Side-chain substitutions in a nanobody against a Nitrospira DUF4325 protein

The target was a DUF4325 domain-containing protein from Nitrospira, with the sequence: MGNVTGDSPQPEFDLECHGDSVRIRLLRPDFIARSEARRLLANLENVREIIVDFRDVRSVGQGFADEVFRVFTTRHPGIVIHPEHASPPVLAMIKHVRPATPPE

The starting binder was a nanobody, with the sequence: QVQLVESGGGLVQPGGSLRLSCAASGFALRSASASWVRQAPGEGFEWVSSIGRAGDTHDGDSAKGRFTTSRDDAKNTLYLQMSNLQPEDTGVYYCATAQVNPGGDINISWGQGTQVTVSS

A model of the two together, with the target as the first chain:
């Protein structure tokens, strides 16, 4: 018997690896929960660079963005995460969850 | 100091063309992903198109194959070539960038915008 993820689900994301770099293409219009962020970041602790491609994403929730752009990066300071193709609502949420850093 | 300055807007008749520029300073535009975003009067922001660090582009539905985004790394400038403009394309056009600083912080910047008016 199949399950929701095993039979014919649309995948949440697609990964493309290039050496120390991974590109994650998000394939759903919304990403809300921290659990969604943990799934796409699972097993990526050994890369140096992660590109998150938001071209198909309409919006993200605060928990998702916080987990990707604050929590994960704090836990893995040697890993750089680049958002690409992000819409205005997604850019606004990324800016919202980043800690305020004084200029200098 | 990071700065984005748009230019090239103006008044144009339906069917016309404009080329917008977004001059970046304080960082290398090649190192950032960049987007064109527009806002019509009384409306929210609408994504027009974007370009990744590798030069790959993706257009929003409203561009309908009429707009072309490009980047000139030597001039540190992003371009939006618009053709077959229609009154519904009227609005303020902004460039926005997401750039990762040394140390991993993400800097999100917006320009001040350039007005495009399509009117007969």
């Amino acid at each position: 018997m199949g399950n929701v993820t095993g039979d014919s689900p649309q995948p949440e994301f697609d990964l493309e690896c290039h050496g120390d770099s991974v590109r994650i293409r998000l394939l759903r219009p919304d990403f809300i929960a921290r659990s969604e962020a943990r799934r796409l970041l699972a097993n990526l602790e050994n890369v140096r660079e992660i590109i998150v491609d938001f071209r198909d994403v309409r919006s993200v929730g605060q928990g998702f963005a916080d987990e990707v752009f604050r929590v994960f990066t704090t836990r893995h300071p040697g890993i750089v995460i680049h958002p690409e193709h992000a819409s205005p609502p997604v850019l606004a949420m990324i800016k919202h969850v980043r800690p305020a850093t004084p200029p200098e | 100091q990071v700065q984005l300055v748009e230019s090239g807007g103006g008044l144009v008749q339906p069917g016309g063309s404009l080329r917008l520029s977004c001059a970046a300073s304080g960082f290398a535009l090649r190192s950032a992903s960049a987007s064109w975003v527009r806002q019509a009067p009384g409306e929210g922001f609408e994504w027009v198109s974007s370009i990744g660090r590798a030069g790959d582009t993706h257009d929003g539905d409203s561009a309908k194959g009429r707009f072309t985004t490009s980047r000139d790394d030597a001039k540190n400038t992003l371009y939006l070539q618009m053709s077959n403009l229609q009154p519904e394309d009227t609005g303020v056009y902004y460039c926005a960038t997401a750039q990762v600083n040394p140390g991993g912080d993400i800097n999100i910047s917006w320009g001040q915008g350039t007005q495009v008016t399509v009117s007969s």

Residues are numbered sequentially along each chain, without an antibody scheme. The target site ran from a strand, Val80 to Glu84, through the His85 loop to a helical surface bearing Pro88, Leu91, Ile94 and Lys95, with Arg23, Glu49, Arg55 and Arg98 nearby. All structures and binding outcomes described here were computed, and none was measured.

Each mutant was built from and compared with the working design, the best obtained up to that point.

1. S33E with S35T, in CDR1, was predicted to bind far worse. Binder Ser33 had hydrogen-bonded to the backbone of target Pro83, whereas Glu33 bonded to that of His85. It also set a negative charge against target Glu84, a plausible penalty, though inseparable from any effect of Thr35.

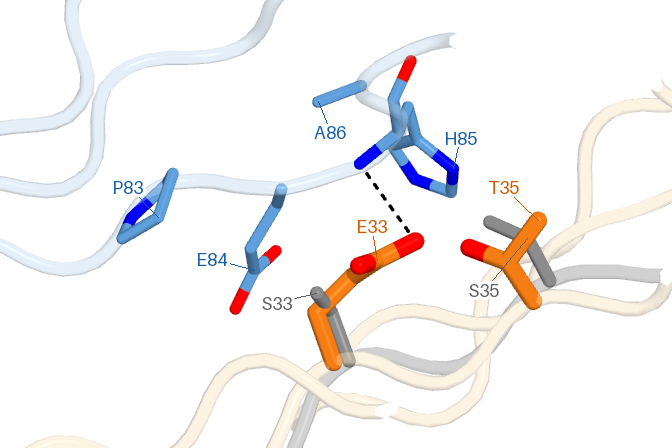
S33E and S35T near target Pro83, Glu84 and His85, with old side chains gray, new ones orange and target residues blue. The close-ups each come from a single predicted structure, whose polar contacts are dashed; the text counts only contacts that most of the models share.

2. The combination of G52I, A96S and I108L was expected to hurt. The nanobody adopted a different pose, in which its Leu108 met target Leu44 instead of the Leu91, Ile94 and Lys95 patch that Ile108 had covered. No single substitution could be blamed.

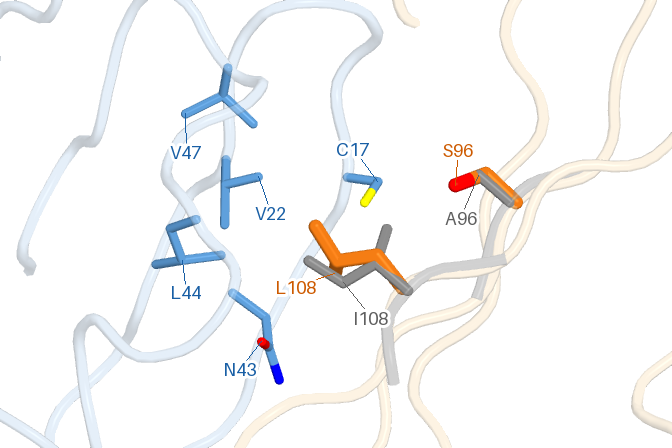
I108L and A96S near target Cys17 and Leu44, with the old binder laid onto the new pose.

3. Predicted binding was worse with A34S and G104N. Neither position had held a steady contact, but in a shifted pose binder Asn104 lay against target Phe13. Binder Arg53 lost its backbone hydrogen bond to target Glu84, and Trp110 left target Pro88.

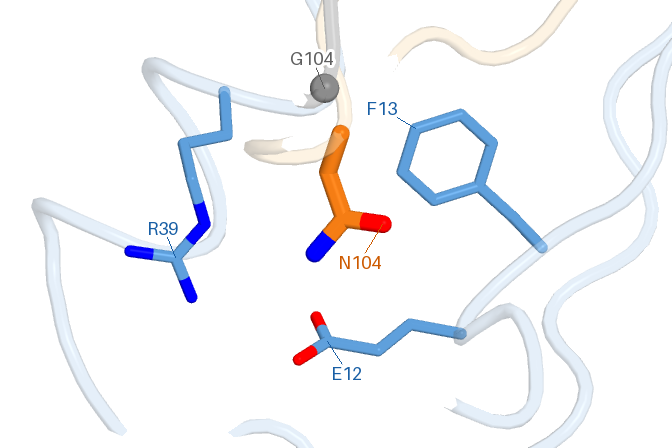
G104N near target Glu12, Phe13 and Arg39, with the old binder laid onto the new pose.

4. G104N alone was predicted to bind far worse. The asparagine found no lasting partner, and a shift in pose broke the same Arg53 bond and parted binder Ile106 from target Arg98. In this background, CDR3 may have depended on glycine's flexibility.

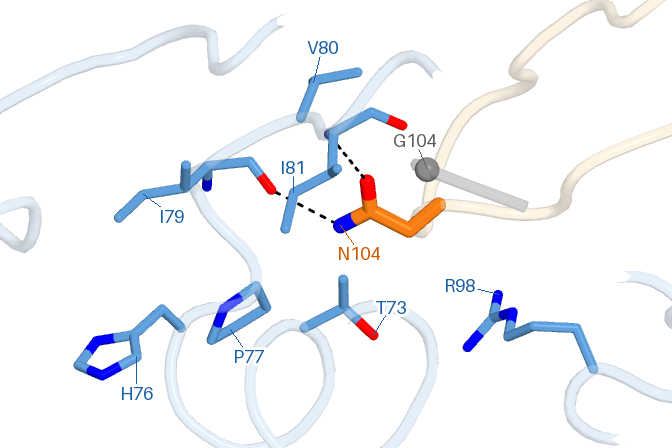
G104N with target Thr73, Ile79, Val80 and Arg98.

5. S33R was expected to hurt greatly. The mutant could not be placed reliably, so its contacts were unknown. Arginine was probably too large for the space where serine had reached the backbone of target Pro83.

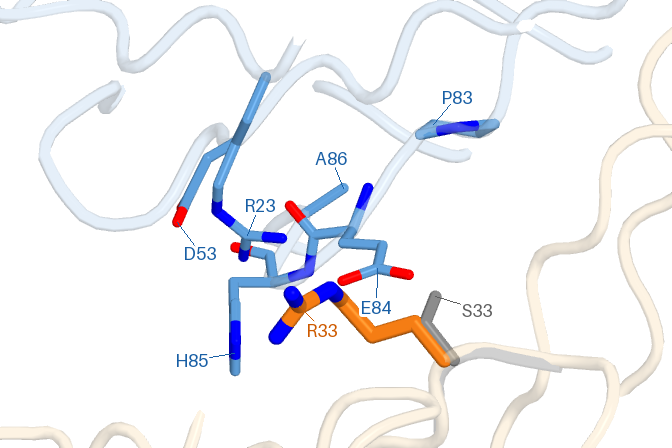
S33R near target Pro83, Glu84 and His85, with the mutant laid onto the earlier pose.

6. The CDR3 substitution I108N made predicted binding far worse, and no dependable pose emerged. Isoleucine had rested on target Leu91, Ile94 and Lys95, a largely nonpolar surface that would presumably repay little of the cost of stripping water from an amide.

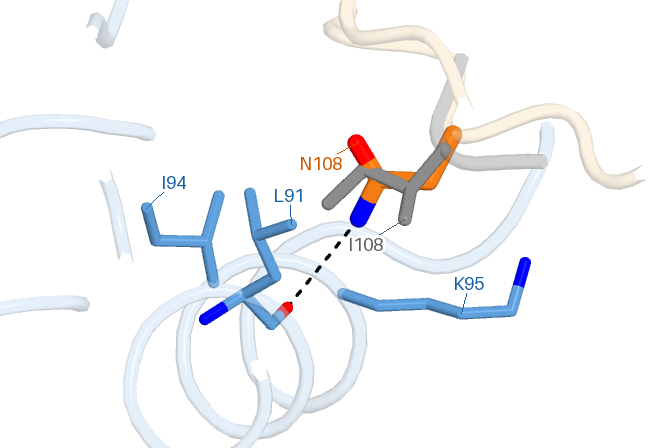
I108N with target Leu91, Ile94 and Lys95.

7. R53A, in CDR2, was predicted to bind far worse. Binder Arg53 had formed salt bridges with target Glu49 and Glu84 while lying against His82. Alanine offered neither the charge nor the reach, which likely explained why the pose became uncertain.

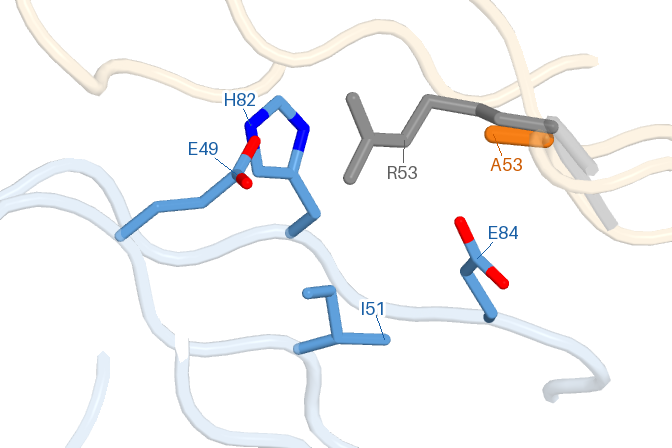
R53A near target Glu49, His82 and Glu84, with the mutant laid onto the earlier pose.

8. Pairing A98V with D105E was expected to hurt. Binder Ala98 had grazed target Pro83 and Leu91, but the pose shifted, bringing Val98 to target Leu15 and taking binder Trp110 off target Pro88. Neither acid at position 105 made a steady contact.

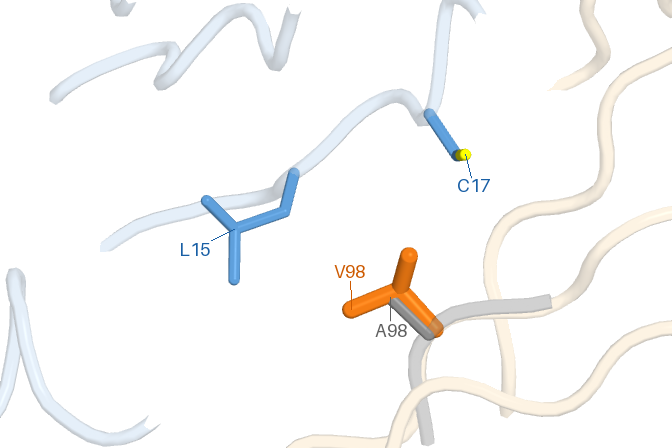
A98V near target Leu15 and Cys17, with the old binder laid onto the new pose.

9. G103Y was predicted to bind better, and this mutant became the working design. Neither glycine nor tyrosine touched the target consistently, so the contacts did not explain the gain.

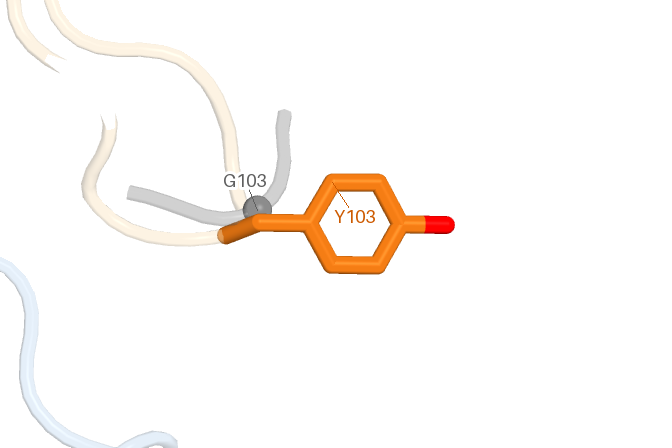
G103Y, with no target residue close enough to be drawn.

10. Adding A54S was expected to hurt, and it was not retained. This CDR2 position had no stable target contact before or after, leaving the loss unexplained.

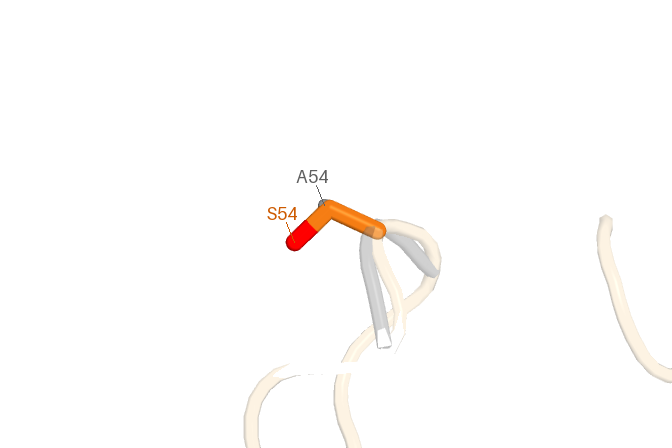
A54S, with no target residue within drawing distance.

11. Together, A54S, G104N and N107D were expected to help, and all were carried forward. Where binder Gly104 had brushed target Val80, Asn104 hydrogen-bonded to the Ile79 backbone. Binder Ser33 switched its bond from the backbone of target His85 back to that of Pro83, Arg53 bonded to target His82, and His58 settled against target His85. Ser54 only skimmed target Arg23, and Asp107 had no steady partner. Since A54S and G104N had each fared poorly alone, their effects apparently depended on context, perhaps on binder Tyr103 or Asp107.

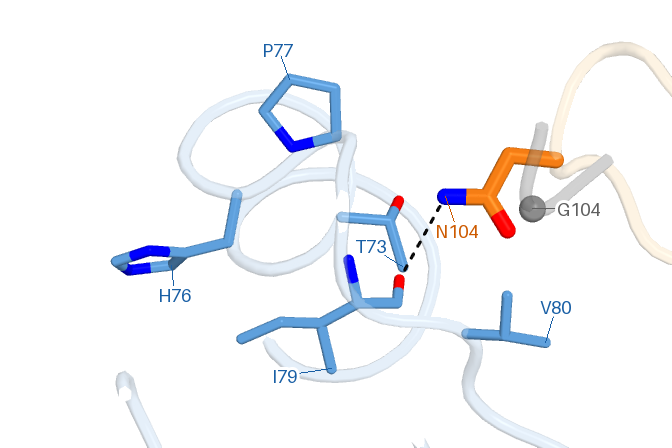
G104N with target Thr73, Ile79 and Val80.

12. The mutant carrying S33A, S50L and T57A was predicted to bind far worse and had no trustworthy pose. It lacked the hydroxyls through which binder Ser33 and Ser50 could bond to target Pro83 and His85, a likely cause, although the substitutions were not separated.

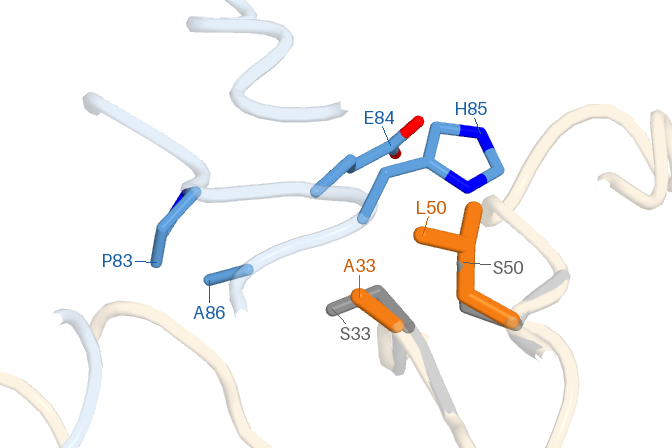
S33A and S50L near target Pro83 and His85, with the mutant laid onto the earlier pose.

13. D56Y with H58E was expected to hurt severely, and the pose was unresolved. Binder Asp56, although close to acidic target Asp53 and Glu84, had formed a salt bridge with Arg55 and a hydrogen bond with His85. Binder His58 had leaned on both these partners. Losing this arrangement may have outweighed any relief of repulsion.

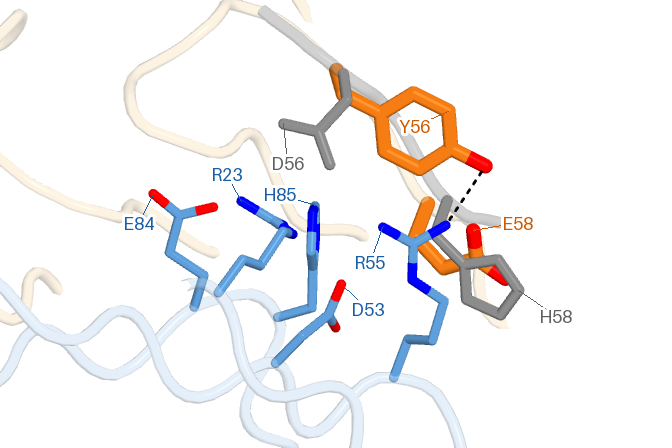
D56Y and H58E with target Asp53, Arg55, Glu84 and His85.

14. Far worse binding was predicted for D56F, A98V and V100Y, with no convincing placement. Phenylalanine could not reproduce the polar contacts of binder Asp56, and tyrosine may have crowded target Val80 and His82, where Val100 had fitted. The individual contributions remained unknown.

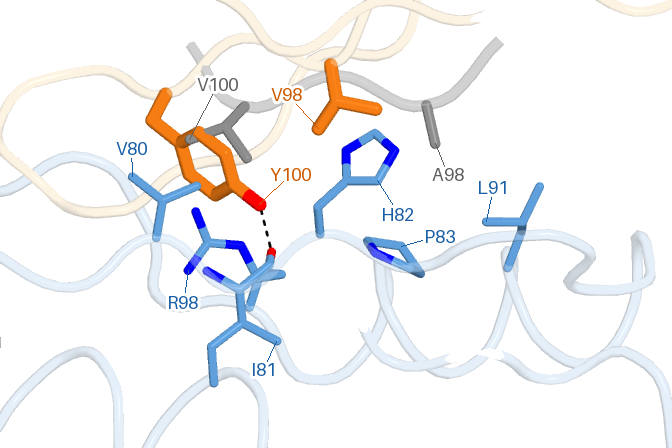
V100Y and A98V with target Val80, His82 and Leu91.

15. N104E with D105N was predicted to bind worse. Binder Glu104 merely grazed target Pro77, without the bond to the Ile79 backbone, while neutral Asn105 gave up the salt bridge that Asp105 had by then formed with target Arg98. Either loss could have mattered.

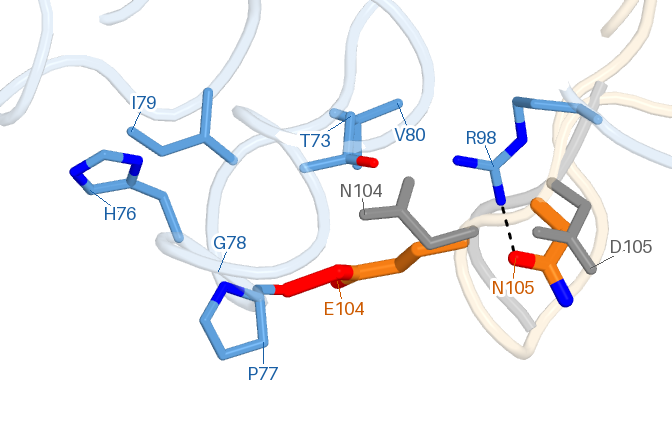
N104E and D105N with target Pro77, Ile79 and Arg98.

16. A98V with Q99R was expected to help, and both entered the working design. Binder Val98 rested against target Leu91, which alanine had scarcely reached, while Arg99 made no steady contact. Binder Asn104 gained contact with target Thr73 and hydrogen bonds to Ile81 and Arg98. In exchange, binder Ser33 and Arg53 lost their hydrogen bonds to target Pro83 and His82, and binder Phe45 left target Pro88. Fuller nonpolar packing may have contributed, but A98V had also appeared in poorer mutants and was never tested alone.

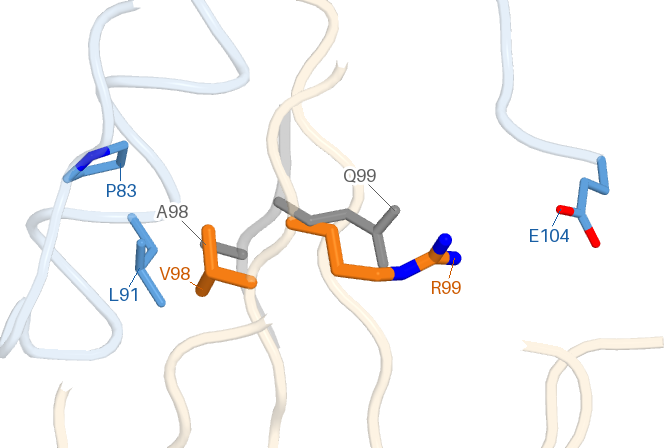
A98V and Q99R with target Pro83, Leu91 and Glu104.

17. G52R was predicted to bind far worse. Binder Gly52 had lightly touched target Glu84 and His85, whereas Arg52, in a different pose, paired with target Glu16 close to the like-charged Arg25. The original site probably lacked room for a large side chain, consistent with the changed pose of the mutant containing G52I.

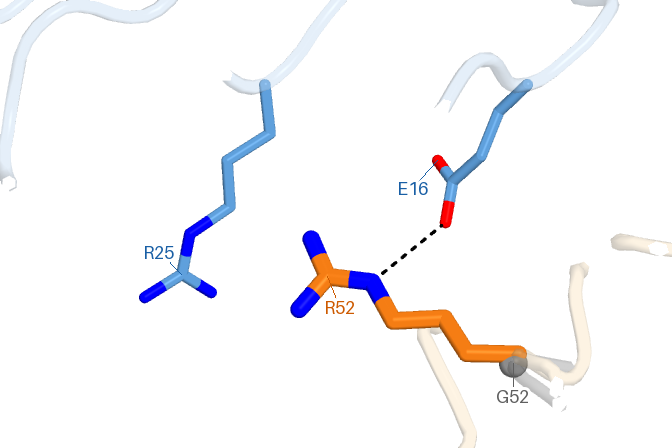
G52R near target Glu16 and Arg25, with the old binder laid onto the new pose.

The best design was mutant 16, which carried A54S, A98V, Q99R, G103Y, G104N and N107D. It was predicted to bind far better than the starting nanobody, through a confidently modelled interface.

Its sequence was: QVQLVESGGGLVQPGGSLRLSCAASGFALRSASASWVRQAPGEGFEWVSSIGRSGDTHDGDSAKGRFTTSRDDAKNTLYLQMSNLQPEDTGVYYCATVRVNPYNDIDISWGQGTQVTVSS

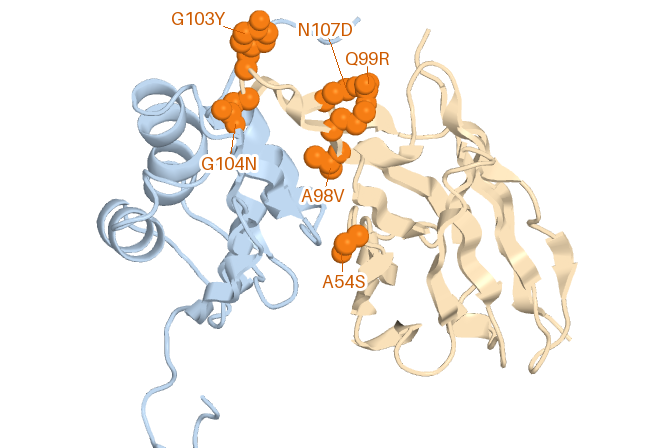
The whole final complex, with the target pale blue, the binder pale orange and side chains that differ from the start as orange spheres.

Overall, the predictions favored a binder that met the target's charged region with polar side chains: Arg53 against target Glu49 and Glu84, Asp56 against target Arg23 and Arg55, His58 beside target Arg55, and Ser50 at target His85. Elsewhere they favored nonpolar ones, with Val98 and Ile108 on target Leu91, Val100 on target Val80 and His82, and framework Val37, Trp47 and Trp110 around target Pro88. In a CDR3 containing Tyr103 and Asp107, they favored an amide at 104 for the backbone of target Ile79 and Ile81, and an aspartate at 105 for target Arg98. They argued against large charged residues at binder positions 33 and 52, a polar residue at 108, truncation of Arg53, and combinations that removed Ser50 or Asp56.